User: The target is a bacterial ribosomal RNA small subunit methyltransferase G. What kind of site does it offer this 90-residue minibinder?

Target sequence: MNQQLEKFLTSKGIILLTDQQDKLKRYKELILDASKSINLVSRGDLSRLEELHFADSLAPVNMIPADSKLADWGSGAGLPGIPLAVARPDIHVTLVESRQKKAAFLLRVIGELQPANLELFPDRGENLEKRFDLITVRAIGTIIEVLPVVVDHLEEKGGVLFYKGPGGRAELDEADLLIERYGLKSRMESLVLPCGEGRTYILLKRGPQALASQAFGGKKKRPV

Starting binder: MLEDFFSILPYFSLKDGFIHIRVRARDKETGEVAYFEADIDPLNRVSIVSSKNAEEAGVSDDEILRFLVRFLNQDGGSGKYTAGKRSRRR

The predicted pose of the binder on its target:
């Protein structure tokens, strides 16, 4: 494991066992190998996978409730879903990815890492007929664009965790009325990753009004 | 094709060292739902292991098997997955 990543995780109180570190190392190798033929992450990021993408994925890991059912919406290369599943054996992660070449890569990762707590749904998330305690969203759109789609897949006390850059505060402010309409409360944490990039993690979680949201949550039809 | 008449939702995970597939198939007209379980073996052969409500929903093991093989071999795929021999739990 990269020393910058290890120091960062330790500073956040995140301790990975040797077998977890070995799985992340193998996952990095799979990304590098597959990136020779498919576009999984930007080419500029390949030399920084650990201090950028793994650090980003794991930075908010302690915001995830114990034993959560988690969906990683638009998972791509499996970020943040796979690092989270490796670091938290207690949670159950569904990778949601509709792009066929990326989904095939994720299937390869499942076969290689042999994870007990990871599932792949290789289709559009709107087609899921499941609800989740947490939905992670990274690099697939703005809060205003994504929230209406994912809110239908939250459990009663569920939340959405958005992975954002430095513009996250402005995005949150722009979504204020929409967030209020869905009865969600916001919590934001910001930090600087080992690679030097600023990141913002925005948790939108159902509060006591979750029961009052029956008008759009209780009898809602999933897209078919 | 089957997906013209059914909404077919496959989920992929690991079970006993093999890739396991759980499939929900819903008839778009009637709403009847069938469930299937399938495995992919080390030679990339796909087999239906079990089904529930398939006869009532009007969808067969063979139809789902053909769908899964097509799904796994879509454009971007290499054509490496094949239908295995039908197997039933004993």
């Amino acid at each position: 494991m990269n020393q910058q990543l290890e120091k960062f995780l330790t500073s956040k109180g995140i301790i990975l066992l040797t077998d977890q570190q070995d799985k992340l190392k193998r996952y990095k190798e799979l990304i590098l190998d597959a990136s020779k033929s498919i576009n999984l992450v930007s080419r500029g990021d390949l030399s920084r996978l650990e201090e950028l993408h793994f650090a980003d994925s794991l930075a908010p890991v302690n915001m995830i409730p114990a034993d959560s059912k988690l969906a990683d919406w638009g998972s791509g290369a499996g970020l943040p879903g796979i690092p989270l599943a490796v670091a938290r054996p207690d949670i159950h992660v569904t990778l949601v990815e509709s792009r066929q070449k990326k989904a095939a890569f994720l299937l390869r990762v499942i076969g290689e890492l042999q994870p007990a707590n990871l599932e792949l749904f290789p289709d559009r998330g709107e087609n899921l007929e499941k609800r989740f305690d947490l939905i992670t969203v990274r690099a697939i759109g703005t809060i205003i664009e994504v929230l209406p789609v994912v809110v239908d897949h939250l459990e009663e006390k569920g939340g959405v965790l958005f992975y954002k850059g430095p513009g996250g505060r402005a995005e949150l402010d722009e979504a204020d009325l929409l967030i209020e309409r869905y009865g969600l409360k916001s919590r934001m944490e910001s930090l600087v990753l080992p690679c030097g990039e600023g990141r913002t993690y925005i948790l939108l979680k159902r509060g006591p009004q979750a029961l009052a949201s029956q008008a759009f949550g209780g009898k809602k039809k999933r897209p078919v | 094709m089957l997906e013209d008449f059914f909404s077919i939702l496959p989920y992929f995970s690991l079970k006993d060292g093999f890739i396991h597939i759980r499939v929900r198939a819903r008839d778009k007209e009637t709403g009847e739902v069938a469930y299937f379980e399938a495995d992919i073996d080390p030679l990339n052969r796909v087999s239906i292991v079990s089904s529930k409500n398939a006869e009532e929903a009007g969808v067969s093991d063979d139809e789902i098997l053909r769908f899964l093989v097509r799904f796994l071999n879509q454009d971007g795929g290499s054509g490496k997955y094949t239908a295995g021999k039908r197997s039933r739990r004993r």

Model: The site spans a helix, a strand and nearby loops between target Q100 and K130, mixing hydrophobic and charged side chains. All structures and outcomes here are computed, not measured.

User: What does F12M do in the binder's first strand?

Model: F12M is a predicted loss, so the starting design remains the current lead. A flexible side chain replaces an aromatic ring, but neither design is placed reliably on the target, so contacts cannot explain the result.

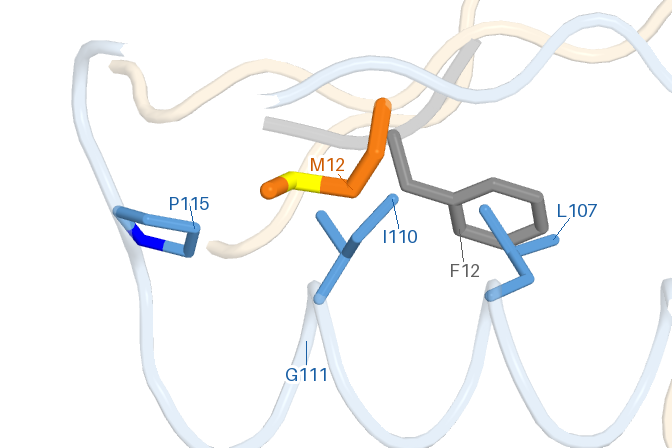
F12M near target L107, I110, G111 and P115, with the old binder laid onto the new pose, the old side chain gray, the new one orange and target residues blue. Only one of the repeated predictions is pictured each time, with dashes for its possible hydrogen bonds; the text counts only contacts that most of the models share.

User: And P10L, in the same strand?

Model: P10L gives a large predicted gain and becomes the current lead. The binder, previously without a reliable placement, now settles with L10 against target P122. Proline lacks a backbone NH and suits strands poorly, so removing it may matter more than the new contact.

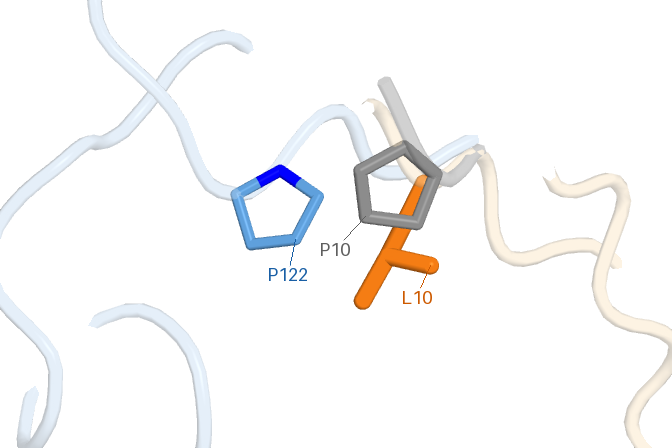
P10L beside target P122.

User: What about L72I in the binder's first helix?

Model: L72I is expected to reduce affinity and is dropped. Both side chains only graze target L107, so the contacts offer no explanation. Isoleucine's branching near the backbone may suit the helix less well.

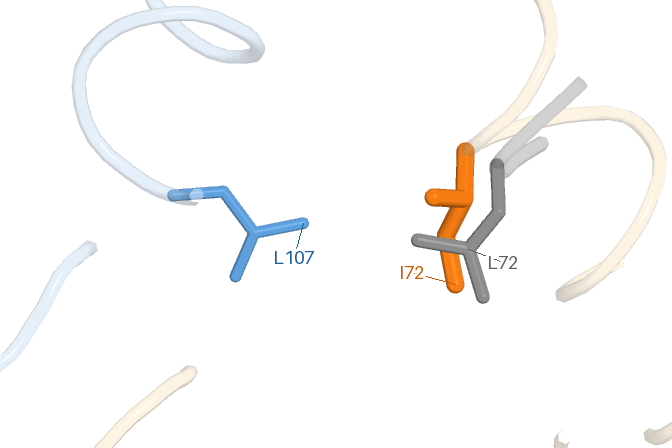
L72I near target L107.

User: How does S13N fare in the first strand?

Model: S13N leaves predicted affinity about the same, so S13 stays. Either small polar side chain rests against target E119.

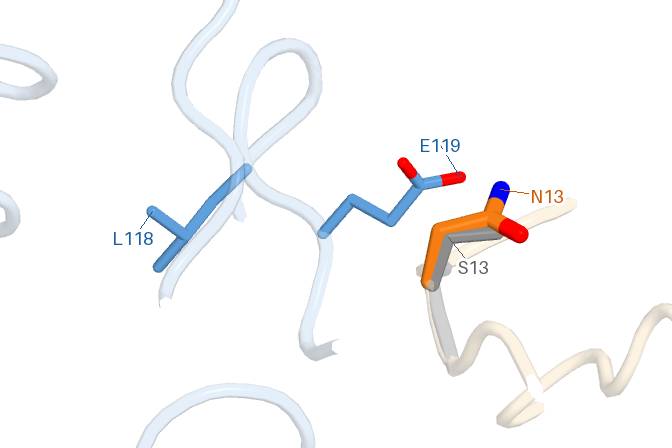
S13N with target L118 and E119.

User: What happens with I19L in the second strand?

Model: With I19L, predicted affinity falls, and the current lead keeps I19. Isoleucine lies against L107 and G111 on the target helix, whereas leucine meets L107 and I110. Isoleucine's shape or its preference for strands may be the advantage.

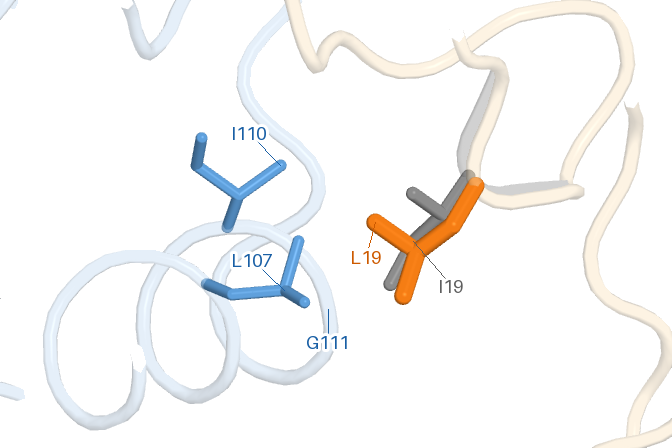
I19L with target L107, I110 and G111.

User: Does L10F change anything?

Model: L10F is roughly neutral in silico and is not kept. The ring sits against target P122 as leucine does, suggesting that extra bulk adds little. Binder I19 also shifts from target G111 to I110, so that shift alone probably does not explain the I19L result.

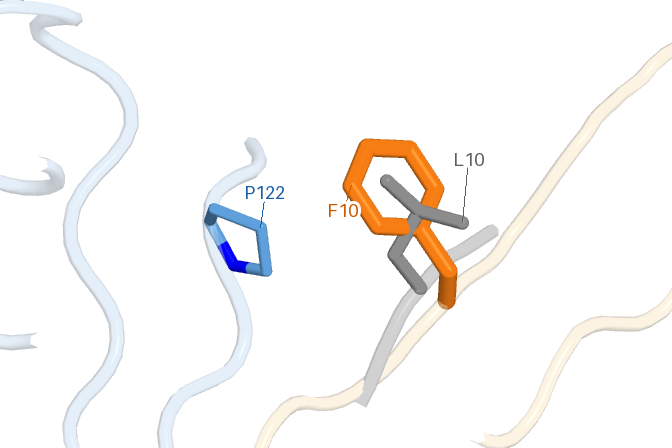
L10F beside target P122.

User: And L9N, next door?

Model: L9N makes no appreciable predicted difference, so L9 remains. Leucine contacts target F121 and E129, while asparagine keeps F121 and hydrogen-bonds to E129 and the N127 backbone. Elsewhere, binder G17 loses its backbone hydrogen bond to target Q114, and binder I19 again trades G111 for I110. The new bonds may merely offset those changes and the cost of taking a polar group out of water.

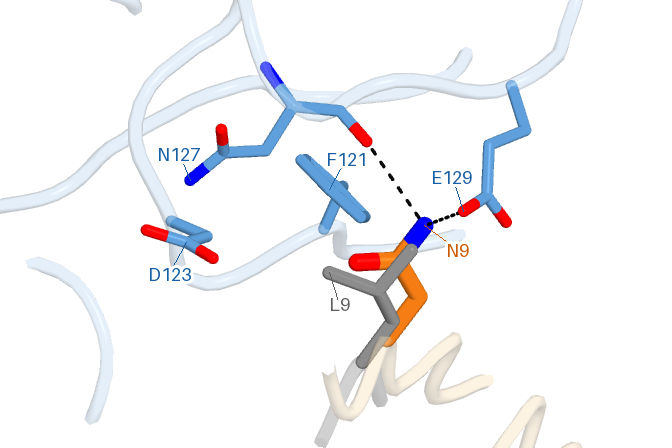
L9N among target F121, D123, N127 and E129.

User: What does Q74E do in the loop after the binder's helix?

Model: Q74E is predicted to impair binding and is set aside. Glutamine lies against target Q100 and hydrogen-bonds to it, whereas glutamate only brushes it. This variant both loses a bond and adds a negative charge, so it cannot separate the two effects.

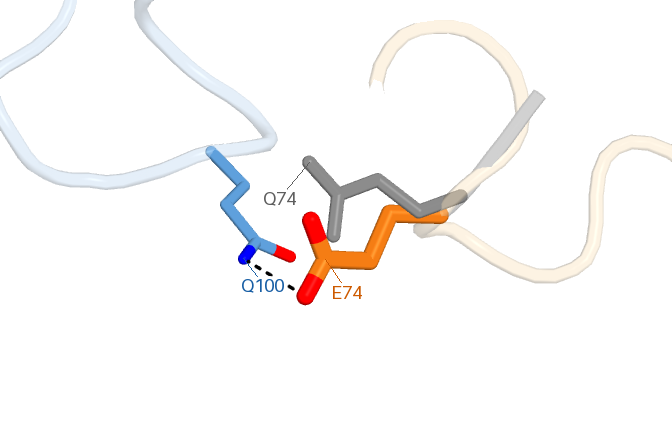
Q74E beside target Q100.

User: How about R24K in the second strand?

Model: R24K outperforms the current lead in silico and is carried forward with P10L. Both side chains contact target E129 and form a salt bridge with it, so the contacts do not explain the gain. Lysine's smaller charged group may fit this spot more easily.

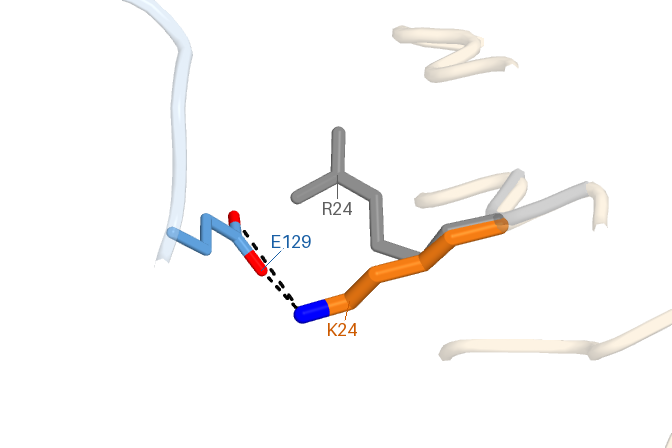
R24K beside target E129.

User: What comes of L14W in the first strand?

Model: L14W is expected to enhance affinity greatly, making P10L+L14W+R24K the current lead. Leucine reaches only target Q114, while tryptophan also covers G111 and P115, where the target helix gives way to a loop. Binder S13 loses its contact with target E119. A broad, flat ring plausibly suits the surface beside a glycine and a proline.

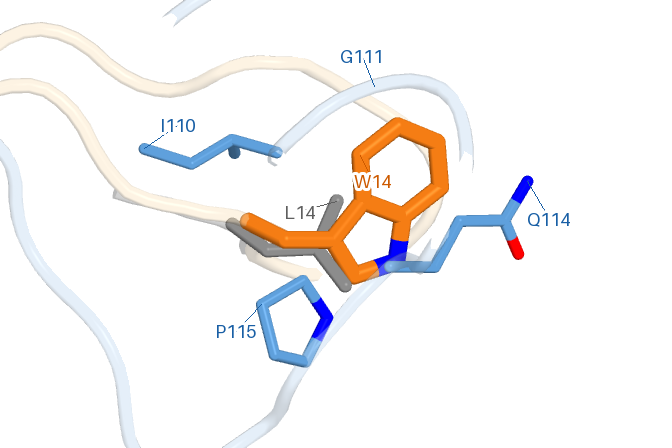
L14W with target I110, G111, Q114 and P115.

User: And the charge reversal R22E, in the second strand?

Model: R22E leaves predicted binding essentially unchanged, and R22 stays. Arginine forms a salt bridge with target E119 but sits near the positive K130. Glutamate gives up both the bridge and that repulsion, and brings its own like charge near E119. The contacts do not fully explain the tie, though solvent may screen these charges.

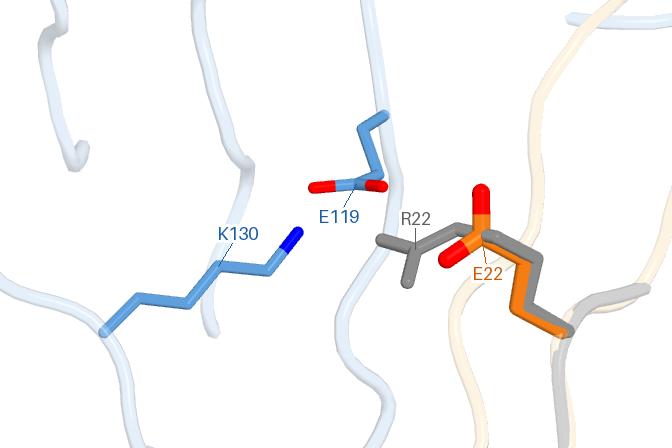
R22E with target E119 and K130.

User: What about Y81W, in a binder loop?

Model: Y81W matches the current lead in silico and is not adopted. Tyrosine only skims target L107 and tryptophan makes no lasting contact, so the position seems peripheral.

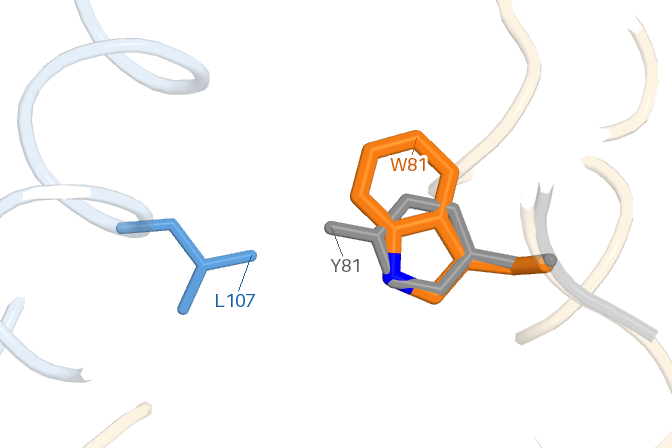
Y81W near target L107.

User: How does W14F compare?

Model: With W14F, predicted affinity holds about level, and W14 is retained. Phenylalanine keeps target Q114 but loses G111 and P115, so those extra contacts probably do not account for tryptophan's advantage over leucine. Aromatic character is the explanation that better fits all three residues.

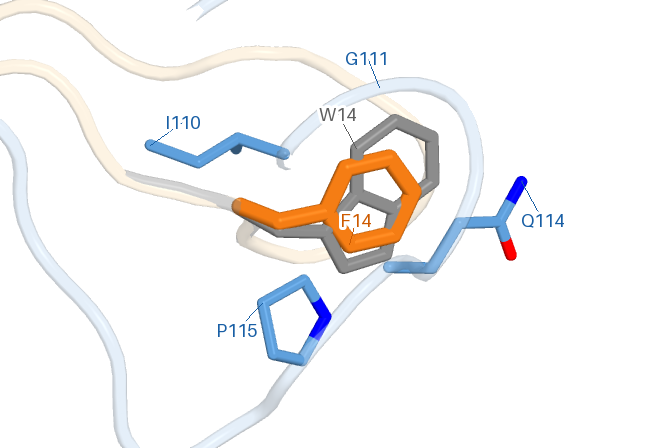
W14F with target I110, G111, Q114 and P115.

User: Does D27N, in the second strand, matter?

Model: D27N has no clear predicted effect and is left out. Neither residue keeps in touch with the target, which is probably why removing the charge matters little.

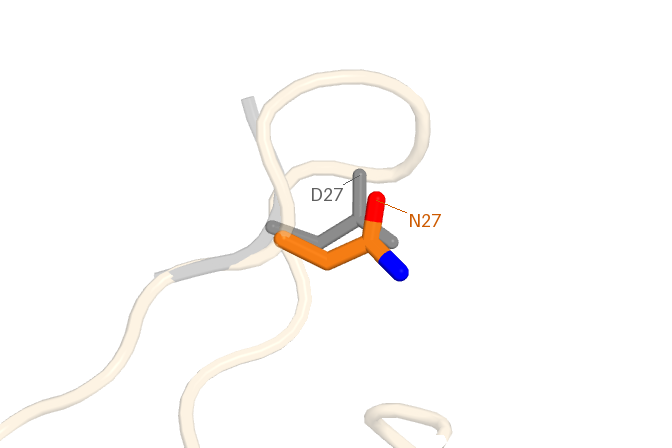
D27N, with no target residue close enough to draw.

User: What does Q74N do?

Model: Q74N is predicted to bind about as well as the current lead, which keeps Q74. The shorter amide loses the hydrogen bond to target Q100 and makes only glancing contact, much like glutamate. That points to charge as the problem in Q74E, perhaps because binder D75 is adjacent, although the two edits are made on different leads.

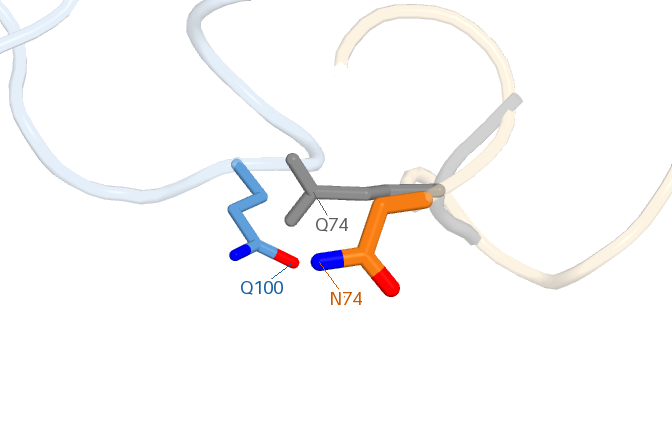
Q74N beside target Q100.

User: And L10I?

Model: L10I brings neither a predicted gain nor a loss, so L10 stays. Leucine's firm contact with target P122 gives way to light touches on L120, F121 and P122. Leucine, phenylalanine and isoleucine all serve, supporting the idea that replacing proline matters more than the exact fit.

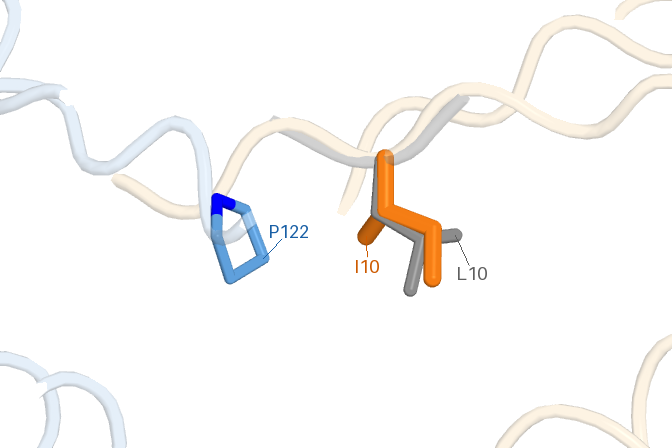
L10I beside target P122.

User: What about F67Y in the binder's helix?

Model: F67Y performs about the same in silico and is not carried forward. Neither ring engages the target consistently, so the added hydroxyl has no evident partner there.

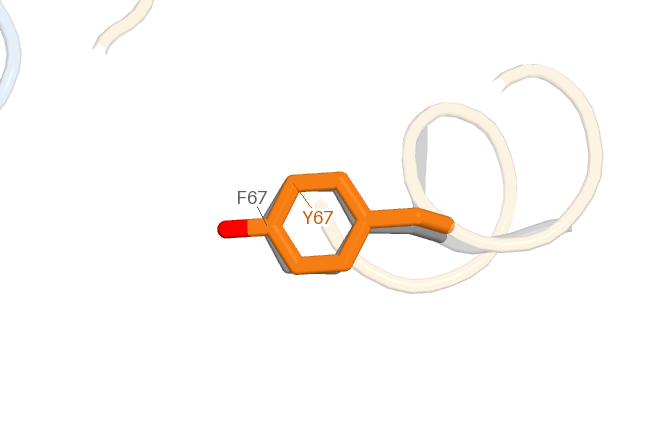
F67Y, with no target residue close enough to draw.

User: Which design ranks highest overall?

Model: P10L+L14W+R24K does, with a large predicted gain over the start and a confidently modelled interface.

Its sequence: MLEDFFSILLYFSWKDGFIHIRVKARDKETGEVAYFEADIDPLNRVSIVSSKNAEEAGVSDDEILRFLVRFLNQDGGSGKYTAGKRSRRR

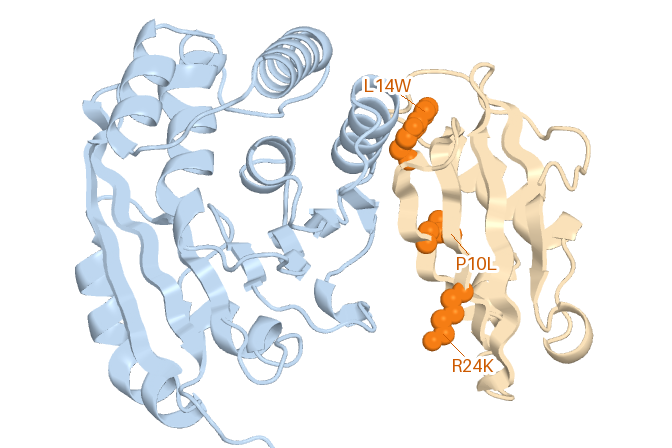
The whole final complex, with the target pale blue, the binder pale orange and the side chains changed by P10L+L14W+R24K as orange spheres.

User: What does this target want from a binder?

Model: The predictions favor a hydrophobic, aromatic-rich strand laid alongside the target's own strand. Binder F12 pairs backbone to backbone with target L120 and contacts L107 and P122. Binder Y11 lies against target E119, F121, L128 and K130, though no variant probes it. The large gains come from replacing proline at binder position 10 with a hydrophobic residue facing target P122, and from an aromatic ring at position 14 beside target Q114.

Around that strand, the predictions favor isoleucine at binder position 19 against the target helix, lysine at 24 opposite target E129, and a neutral amide at 74 near target Q100. Binder F71 and D75 meet target P122 and K101 respectively, but their preferences are untested. The edits at binder positions 9, 13, 22, 27, 67 and 81 make little predicted difference. The binder residues the predictions disfavor are proline at 10, methionine at 12, leucine at 19, isoleucine at 72 and glutamate at 74.